Tuning an antibody Fv against ribosomal protein uL18

The target is large ribosomal subunit protein uL18 from Thermus thermophilus.

Target sequence: ARLTAYERRKFRVRNRIKRTGRLRLSVFRSLKHIYAQIIDDEKGVTLVSASSLALKLKGNKTEVARQVGRALAEKALALGIKQVAFDRGPYKYHGRVKALAEGAREGGLEF

Starting binder, numbered sequentially along each chain: VH: EVQLVQSGAEVKKPGSSVKVSCKASGGEYNIYYDSWVRQAPGQGLEWMGGIFPYLRRTNYAQKFQGRVTITADESTSTAYMELSSLRSEDTAVYYCARGYAEEPDLLASWGQGTLVTVSS VL: NFMLTQPHSVSESPGKTVTISCTRSSGDIEFSPVYWYQQRPGSAPTTVIYRNTERFSGVPDRFSGSIDSSSNSASLTISGLKTEDEADYYCQSLDGRSPNKVFGGGTKLTVL

Predicted starting complex, target first:
């Protein structure tokens, strides 16, 4: 089956990150919400997650994304996770995706 | 729901070490974080450190760095906390507490506590 | 590093409402969730509130949690006080830059 351009971008970024062997901070955004996870690709397990939906966050979407990033980082640090690889997925490093990354760094994650 | 059962009370001399165990039974989640918290007589709760067995990572409070060692044996479902170079001010009840990766800051389940008395 | 400051003791009559405060000395209370634990005499602590406002399983709805950014504090409110609520209550939070868990000094609740 043929992959879409979206799928090709997503897999290209993910495969590059998997070669590092680091835990992967993965971002997904929808029209209303933004989601983030830290994934152990070797075992196929999500270790932590945060989202604007689960946190019931409302307001400016960029600021909401920052708060999701901070929340994810706090959970990660509680488990001793400090270093991750940021997986922007098929999205440009801009807007809400950038804000989430900045929030995660503010919360203490390194990438 | 997980039950945490700790080893029995201990009386120790200054300068020695103590190792407290915490055996988990029941519970179905396999991604968890175990913390150790102590409480001196008449005092409040004090977090000492914890272990995330999934990644074999430990964290220690700065106050205890160098004196505390936290380990886990997943084959026996048992966590351990060893405190060395004991002093009289280490007299306290020592608790293990379990949180889960989805809410790792929460200490959802607690052991019954282990009294460690340090006296000469 | 930071501290969580609680009143040493509070008291109130059965049926009334009490509020226990937990003030964060540095860093914004909004950025690190607050947890509340109850400890009855001679017993291990048990969870009452997690993530600022969420009641733990089995906790009566007369227990509630809140935060107030202007005073940089969290609060545990217990309405319809019962004698069984007499216990020590601890708040807990994290430093956003470390895995350290920090407890407040604890509050002894007496129900008269």
């Amino acid at each position: 089956a043929r992959l879409t351009a979206y799928e090709r971008r997503k897999f290209r970024v993910r495969n590059r990150i998997k070669r590092t062997g680091r835990l992967r901070l993965s971002v997904f955004r929808s029209l209303k919400h933004i989601y983030a996870q830290i994934i152990d690709d070797e075992k196929g397990v999500t270790l932590v997650s945060a989202s604007s939906l689960a946190l019931k966050l409302k307001g400016n979407k960029t600021e909401v994304a920052r708060q999701v990033g901070r929340a994810l980082a706090e959970k990660a640090l509680a488990l001793g996770i400090k270093q991750v690889a940021f997986d922007r997925g098929p999205y440009k490093y801009h807007g809400r995706v950038k804000a989430l990354a900045e929030g995660a760094r503010e919360g203490g994650l390194e990438f | 729901e997980v039950q945490l059962v700790q080893s029995g009370a201990e009386v120790k001399k200054p300068g020695s070490s103590v190792k407290v165990s915490c055996k988990a039974s029941g519970g179905e989640y396999n991604i968890y974080y175990d913390s150790w918290v102590r409480q001196a007589p008449g005092q409040g709760l004090e977090w000492m450190g914890g272990i995330f067995p999934y990644l074999r990572r430990t964290n220690y409070a700065q106050k205890f760095q160098g004196r505390v060692t936290i380990t886990a044996d997943e084959s026996t479902s048992t966590a351990y906390m060893e405190l060395s170079s004991l002093r009289s001010e280490d007299t306290a009840v020592y608790y293990c507490a379990r949180g889960y990766a989805e809410e790792p800051d929460l200490l959802a389940s607690w052991g019954q506590g282990t009294l460690v008395t340090v006296s000469s | 590093n930071f501290m969580l400051t609680q009143p040493h003791s509070v008291s109130e009559s059965p049926g009334k409402t009490v509020t226990i405060s937990c003030t964060r000395s540095s860093g914004d209370i909004e950025f690190s969730p607050v947890y509340w634990y109850q400890q009855r005499p001679g017993s291990a602590p048990t969870t009452v509130i997690y993530r600022n406002t969420e009641r733990f399983s089995g906790v009566p709805d007369r227990f509630s949690g809140s935060i107030d950014s202007s005073s940089n504090s969290a609060s545990l409110t217990i309405s319809g006080l019962k004698t069984e609520d007499e216990a020590d209550y601890y708040c807990q939070s994290l430093d956003g830059r470390s895995p350290n868990k920090v407890f407040g000094g604890g509050t002894k609740l007496t129900v008269l």

All structures and outcomes here are computed predictions, not measurements, and real binding may differ.

The first variant changes VH leucine 106 to alanine, VL aspartate 28 to serine and VL phenylalanine 56 to histidine. None of the original residues touches the target consistently. How do these substitutions alter the interaction?

Prediction: The interaction is enhanced, and this variant becomes the template for further substitutions. The new residues also lack steady contacts, but VH Phe52 replaces VH Leu55 against target Ile81, while VL Pro33 and VL Pro99 meet target Glu74 and Gly80. The benefit may be indirect and cannot be assigned to any one substitution.

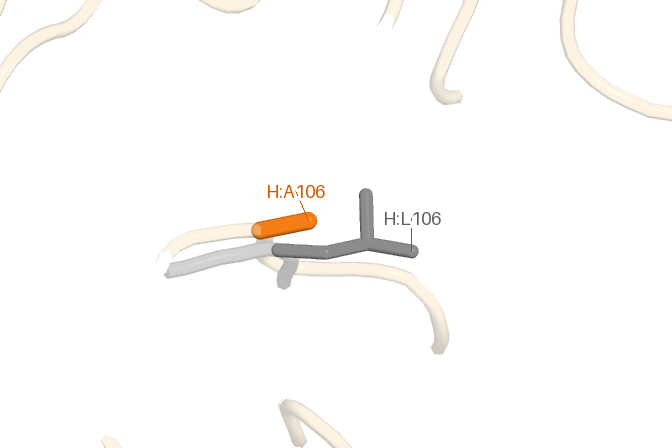
VH leucine 106 to alanine, with the old side chain gray and the new one orange; target residues, blue in close-ups, are too distant to appear. Each close-up shows one of several predicted models, with close polar atoms joined by dashes; the description keeps to bonds found in a majority of the models.

VL Phe31 rests against target Arg70. If VL phenylalanine 31 to tyrosine were the only difference from the template, would binding remain the same?

Prediction: Yes, it would remain about the same, and the template stays. Tyrosine keeps the contact with target Arg70, suggesting that the hydroxyl adds little.

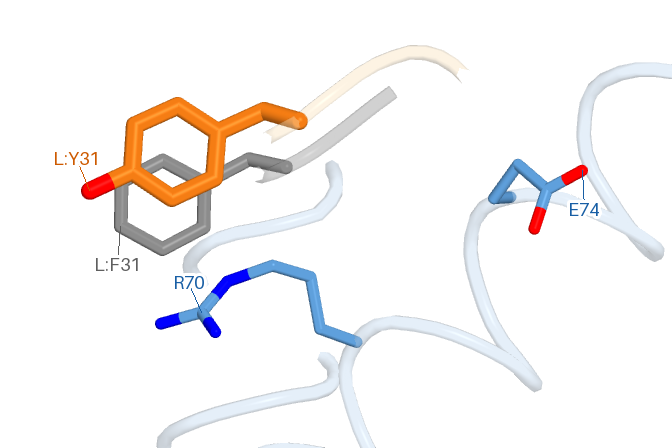
VL phenylalanine 31 to tyrosine, with target Arg70 and Glu74.

VH Asp105 lies near target Glu74, which is also negatively charged. Does VH aspartate 105 to asparagine weaken or strengthen binding?

Prediction: It strengthens binding slightly and is carried forward. VH Asn105 hydrogen bonds to target Glu74 and lies against target Ala78. The neutral amide probably relieves repulsion while supplying a hydrogen bond donor of similar size.

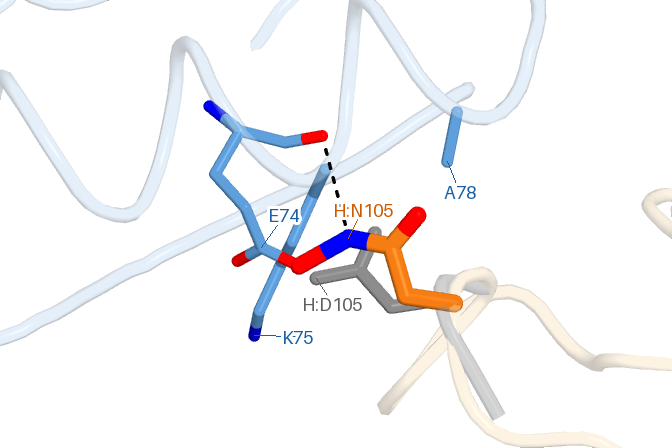
VH aspartate 105 to asparagine, with target Glu74, Lys75 and Ala78.

VL Ser32 has no lasting target contact in the template. How does VL serine 32 to glutamine alter the interaction?

Prediction: It leaves the interaction essentially unaltered and is not kept. The longer side chain only grazes target Glu74, apparently too lightly to matter.

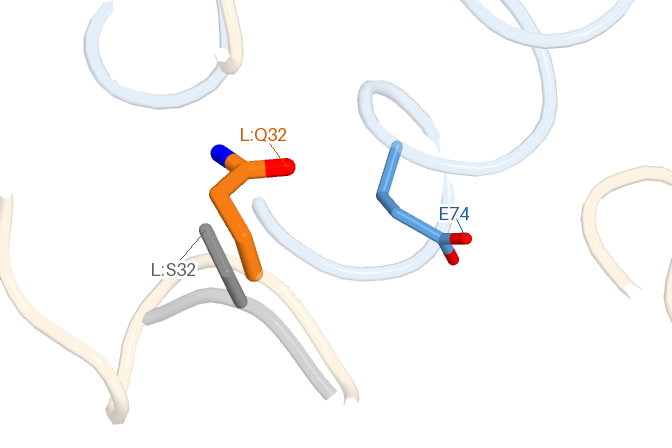
VL serine 32 to glutamine, with target Glu74.

VL Arg51, in CDR-L2, touches target Leu55 and forms a salt bridge with target Glu74, although it sits near the positive target Lys75. If VL arginine 51 to tyrosine were the only change, would binding remain the same?

Prediction: No, it would decrease greatly, so arginine stays. Tyrosine still reaches target Leu55 but cannot form the salt bridge. That charge pair seems to outweigh any repulsion from target Lys75.

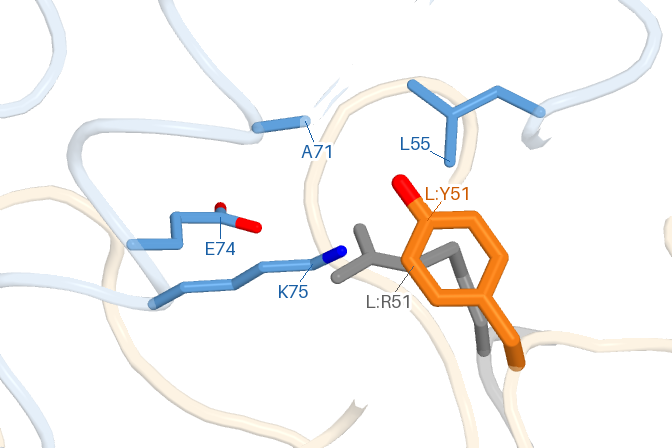
VL arginine 51 to tyrosine, with target Leu55, Ala71, Glu74 and Lys75.

Consider VH glutamate 28 to aspartate, VH alanine 101 to arginine and VL phenylalanine 31 to tyrosine together. VH Glu28 has no steady partner, VH Ala101 brushes target Leu47, Val48 and Lys75, and VL Phe31 meets target Arg70. Does the combination weaken or strengthen binding?

Prediction: It weakens binding and is set aside. The binder docks differently, with salt bridges from VH Asp28 to target Arg9 and from VH Arg101 to target Asp41, while VL Tyr31 moves to target Lys75, Ala78 and Leu79. The arginine, now near the like charges of target Arg16 and Arg24, may fit the original site poorly, but its effect is not isolated.

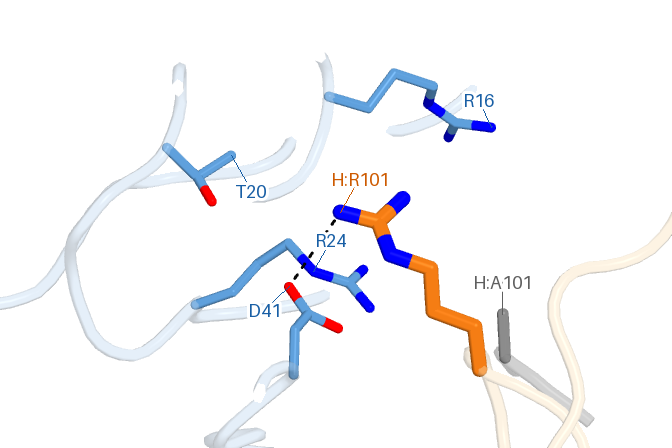
VH alanine 101 to arginine, with the old binder overlaid on the new pose near target Arg16, Arg24 and Asp41.

Another variant changes VH isoleucine 31 to leucine, VH alanine 101 to arginine and VL threonine 53 to aspartate. VH Ile31 sits against target Val45 and Leu47, VH Ala101 makes only glancing contacts, and VL Thr53 makes no steady ones. How is the interaction altered?

Prediction: It is greatly diminished, and the template stands. The binder again shifts, placing VH Leu31 against target Tyr6, Arg9, Lys10 and Val13. VH Arg101 pairs with target Asp41, and VL Asp53 hydrogen bonds to target Tyr35. Both displaced variants share the arginine, which makes it a suspect without proving it responsible.

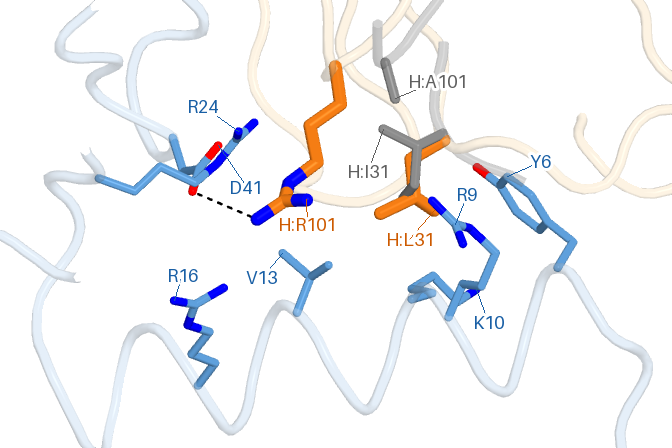
VH isoleucine 31 to leucine and VH alanine 101 to arginine, with the old binder overlaid on the new pose near target Tyr6, Val13, Arg24 and Asp41.

VH Tyr33, in CDR-H1, covers target Ala78 and Leu79. If VH tyrosine 33 to leucine were the only difference, would binding remain the same?

Prediction: Yes, approximately, so the template is unchanged. Leucine retains the contact with target Leu79, suggesting that this nonpolar spot does not require an aromatic ring.

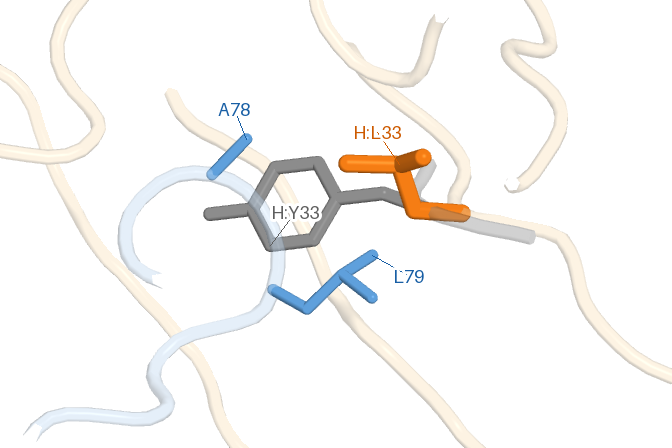
VH tyrosine 33 to leucine, with target Ala78 and Leu79.

VH Tyr54, in CDR-H2, hydrogen bonds to target Asp40 and nestles against it and target Lys43, Val45 and Leu47. VL Phe31 contacts target Arg70. Does VH tyrosine 54 to lysine, together with VL phenylalanine 31 to tryptophan, weaken or strengthen binding?

Prediction: The pair weakens binding sharply and is dropped. VH Lys54 retains only target Lys43, and VL Trp31 merely skims target Arg70 and Glu74. Losing the tyrosine's packing and hydrogen bond is a plausible cause, though the tryptophan may contribute.

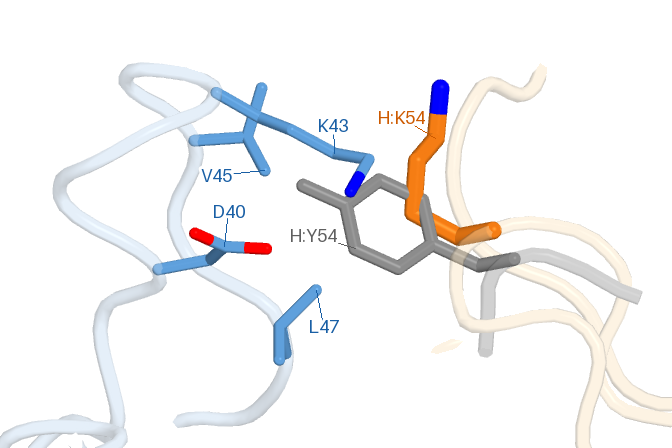
VH tyrosine 54 to lysine, with target Asp40, Lys43, Val45 and Leu47.

Take VH tyrosine 33 to leucine, VH leucine 107 to phenylalanine and VL glycine 96 to glutamate. VH Tyr33 contacts target Ala78 and Leu79, VH Leu107 has no regular partner, and VL Gly96 lightly touches target Leu77 and Gly107. How do these substitutions alter the interaction?

Prediction: It is greatly diminished, and none is kept. In a changed binding orientation, VH Leu33 and VL Glu96 only brush target Gly44 and Lys43, respectively, and VH Phe107 makes no steady contact. Since VH Leu33 is tolerated alone, the other substitutions or the combination probably cause the loss.

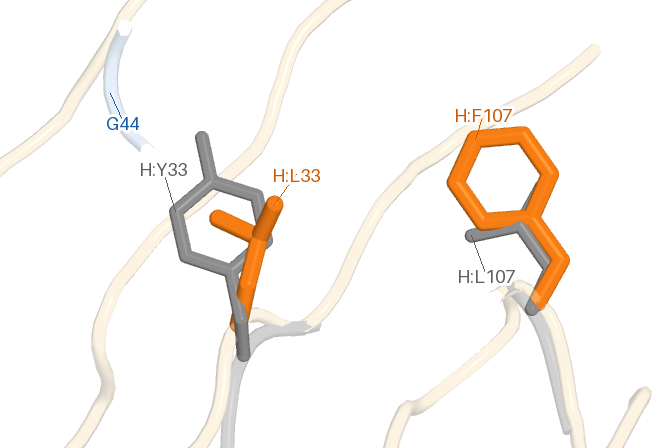
VH tyrosine 33 to leucine and VH leucine 107 to phenylalanine, with the old binder overlaid on the new pose near target Gly44.

VL Arg97, in CDR-L3, has no consistent target contact. If VL arginine 97 to tryptophan were the only difference, would binding remain the same?

Prediction: Yes, it would be much the same, and arginine stays. VL Trp97 hydrogen bonds to target Lys82 through its own backbone, and gains and losses elsewhere appear to cancel.

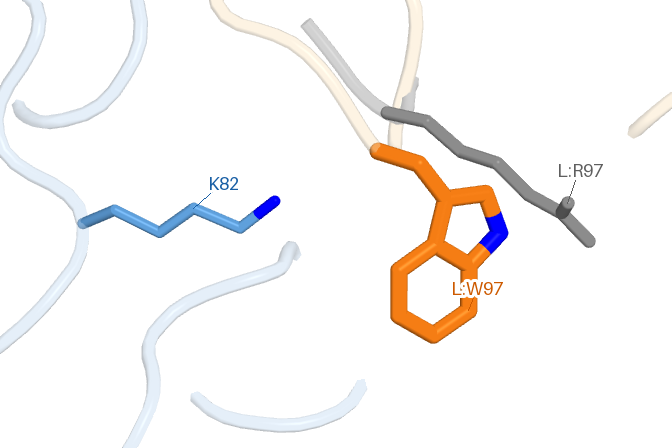
VL arginine 97 to tryptophan, with target Lys82.

VL Pro33, in CDR-L1, leans on target Glu74. Does VL proline 33 to glutamate weaken or strengthen binding?

Prediction: It weakens binding, so proline stays. VL Glu33 keeps the contact and adds a backbone hydrogen bond, but puts a negative charge beside target Glu74. Repulsion likely outweighs the new bond, and VL Phe31 also leaves target Arg70.

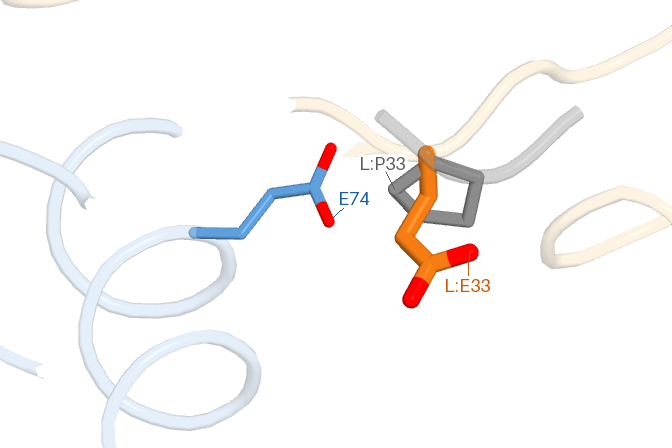
VL proline 33 to glutamate, with target Glu74.

VH Pro104, in CDR-H3, fits against a target helix at Lys75, Ala78 and Leu79. How does VH proline 104 to tryptophan alter the interaction?

Prediction: The interaction is diminished, and the template is retained. Tryptophan lies instead against target Leu55, Ala71, Glu74 and Lys75, while VH Arg57 loses its hydrogen bond to the backbone of target Gly80. The bulky ring probably disturbs a fit that compact proline allows.

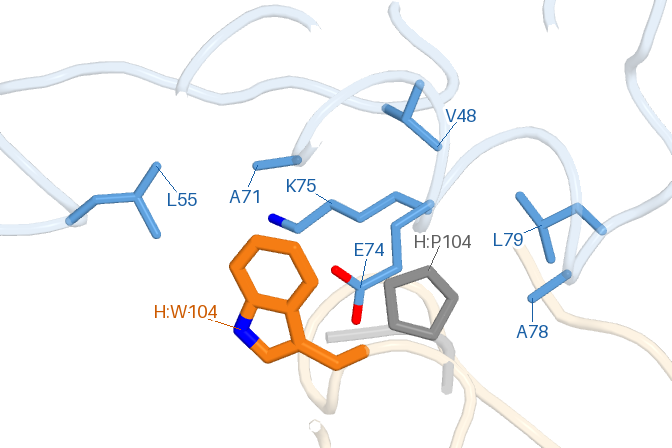
VH proline 104 to tryptophan, with target Leu55, Ala71, Glu74, Lys75, Ala78 and Leu79.

VH Ile31 touches target Val45 and Leu47, and VH Tyr33 touches target Ala78 and Leu79. If VH isoleucine 31 to leucine and VH tyrosine 33 to isoleucine were the only differences, would binding remain the same?

Prediction: No, it would increase, and this variant becomes the template. VH Leu31 rests on target Leu47 and VH Ile33 on target Leu79. VH Arg57 also settles against target Gly80, and VL Arg97 hydrogen bonds to the backbone of target Arg105. The aliphatic pair may seat the binder better, though neither substitution can be credited alone.

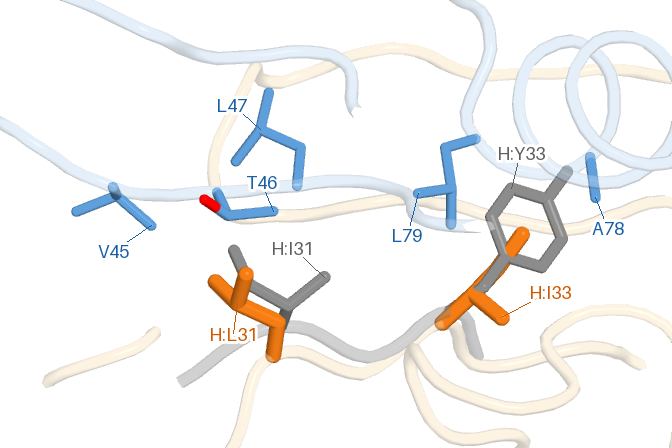
VH isoleucine 31 to leucine and VH tyrosine 33 to isoleucine, with target Val45, Leu47, Ala78 and Leu79.

VL Ser32 still lacks a steady partner. Does VL serine 32 to glutamine weaken or strengthen binding in this template?

Prediction: Neither; binding is about steady, and serine stays. Glutamine again just grazes target Glu74. New hydrogen bonds from VH Asn59 to the target backbone at Leu77 and Ala78 bring no evident benefit.

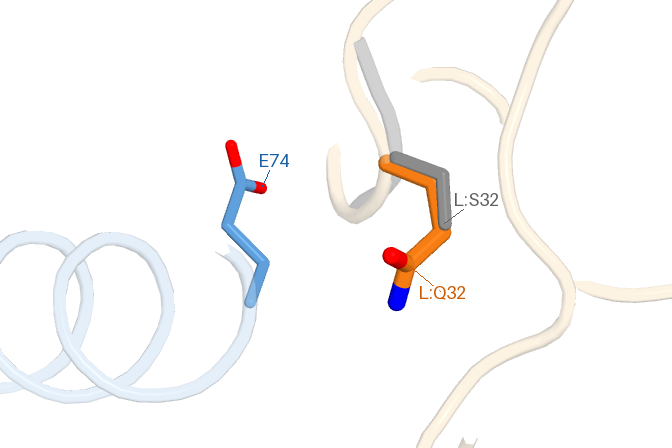
VL serine 32 to glutamine, with target Glu74.

VH Ala101 now brushes only target Leu47, and VL Phe31 remains on target Arg70. How do VH alanine 101 to arginine and VL phenylalanine 31 to tyrosine together alter the interaction?

Prediction: It is diminished, and neither is kept. VH Arg101 meets target Leu47 and hydrogen bonds to the backbone of target Thr46, while VL Tyr31 holds target Arg70. However, VL Pro33 leaves target Glu74 and VL Arg51 leaves target Leu55. Because the tyrosine alone is neutral in an earlier template, the arginine's bulk or charge is the likelier cause.

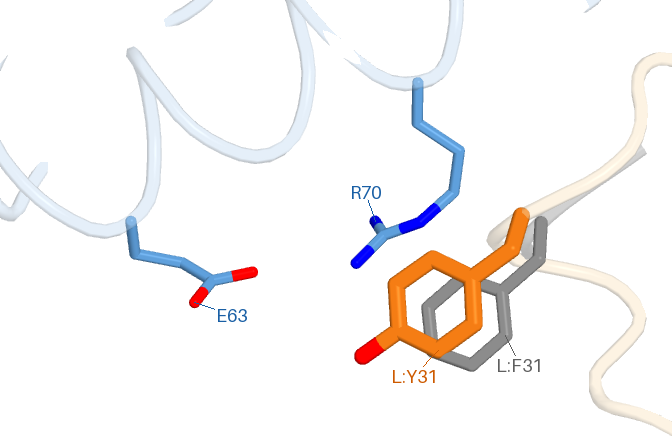
VL phenylalanine 31 to tyrosine, with target Glu63 and Arg70.

VH Ile33 contacts target Leu79, while VH Tyr100 has no stable contact. If VH isoleucine 33 to valine and VH tyrosine 100 to serine were the only differences, would binding remain the same?

Prediction: Yes, roughly, and the template stands. VH Val33 only skims target Ala78 and Leu79, and VH Ser100 finds no partner. VH Ala101 now meets target Leu79, perhaps compensating for the shorter valine.

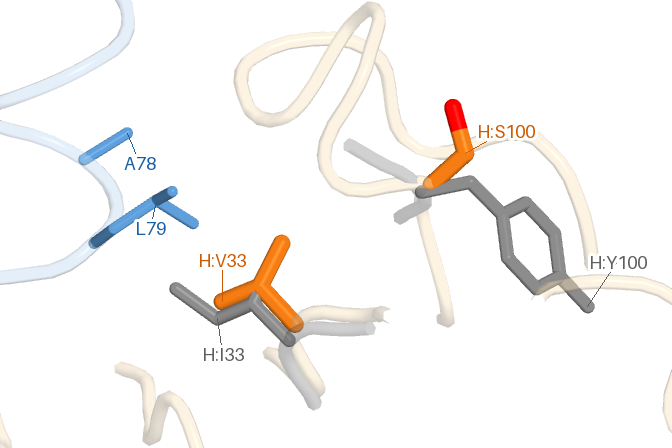
VH isoleucine 33 to valine and VH tyrosine 100 to serine, with target Ala78 and Leu79.

VL Pro33 still sits against target Glu74. Does VL proline 33 to tyrosine weaken or strengthen binding?

Prediction: It weakens binding and is not adopted. Tyrosine reaches target Leu55, while VL Arg51 loses both that contact and its salt bridge with target Glu74. The ring probably crowds the arginine out.

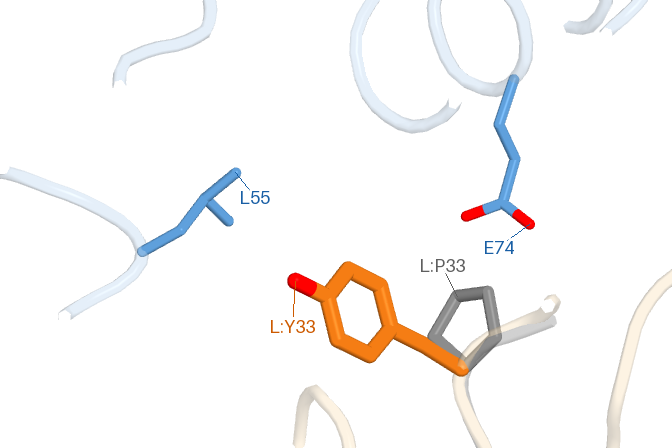
VL proline 33 to tyrosine, with target Leu55 and Glu74.

The best design overall carries VH Leu31, Ile33, Asn105 and Ala106 with VL Ser28 and His56. It is predicted to bind far better than the starting binder, and its interface is modelled with confidence.

Final sequence: VH: EVQLVQSGAEVKKPGSSVKVSCKASGGEYNLYIDSWVRQAPGQGLEWMGGIFPYLRRTNYAQKFQGRVTITADESTSTAYMELSSLRSEDTAVYYCARGYAEEPNALASWGQGTLVTVSS VL: NFMLTQPHSVSESPGKTVTISCTRSSGSIEFSPVYWYQQRPGSAPTTVIYRNTERHSGVPDRFSGSIDSSSNSASLTISGLKTEDEADYYCQSLDGRSPNKVFGGGTKLTVL

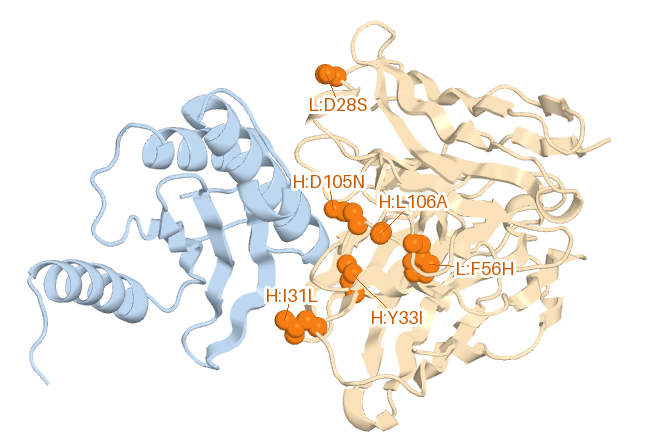
The final complex, with the target pale blue, the binder pale orange and side chains that differ from the start as orange spheres.

Against this target, the predictions favor nonpolar side chains over target Leu47, Leu79 and Ile81, supplied by VH Leu31, Ile33, Phe52 and Leu55, with compact VH Pro104 against the helix. They also favor keeping VH Tyr54, which combines ring packing with a hydrogen bond to target Asp40. Around target Glu74, they prefer a positive partner at VL Arg51, a neutral amide at VH Asn105 and a small uncharged residue at VL Pro33. Either phenylalanine or tyrosine at VL position 31 suits target Arg70.

The predictions disfavor acidic side chains beside target Glu74, loss of its salt bridge, and large rings in place of VH Pro104 or VL Pro33. VH position 101 is probably best kept small, since every variant with arginine there fares worse, although each also carries other substitutions.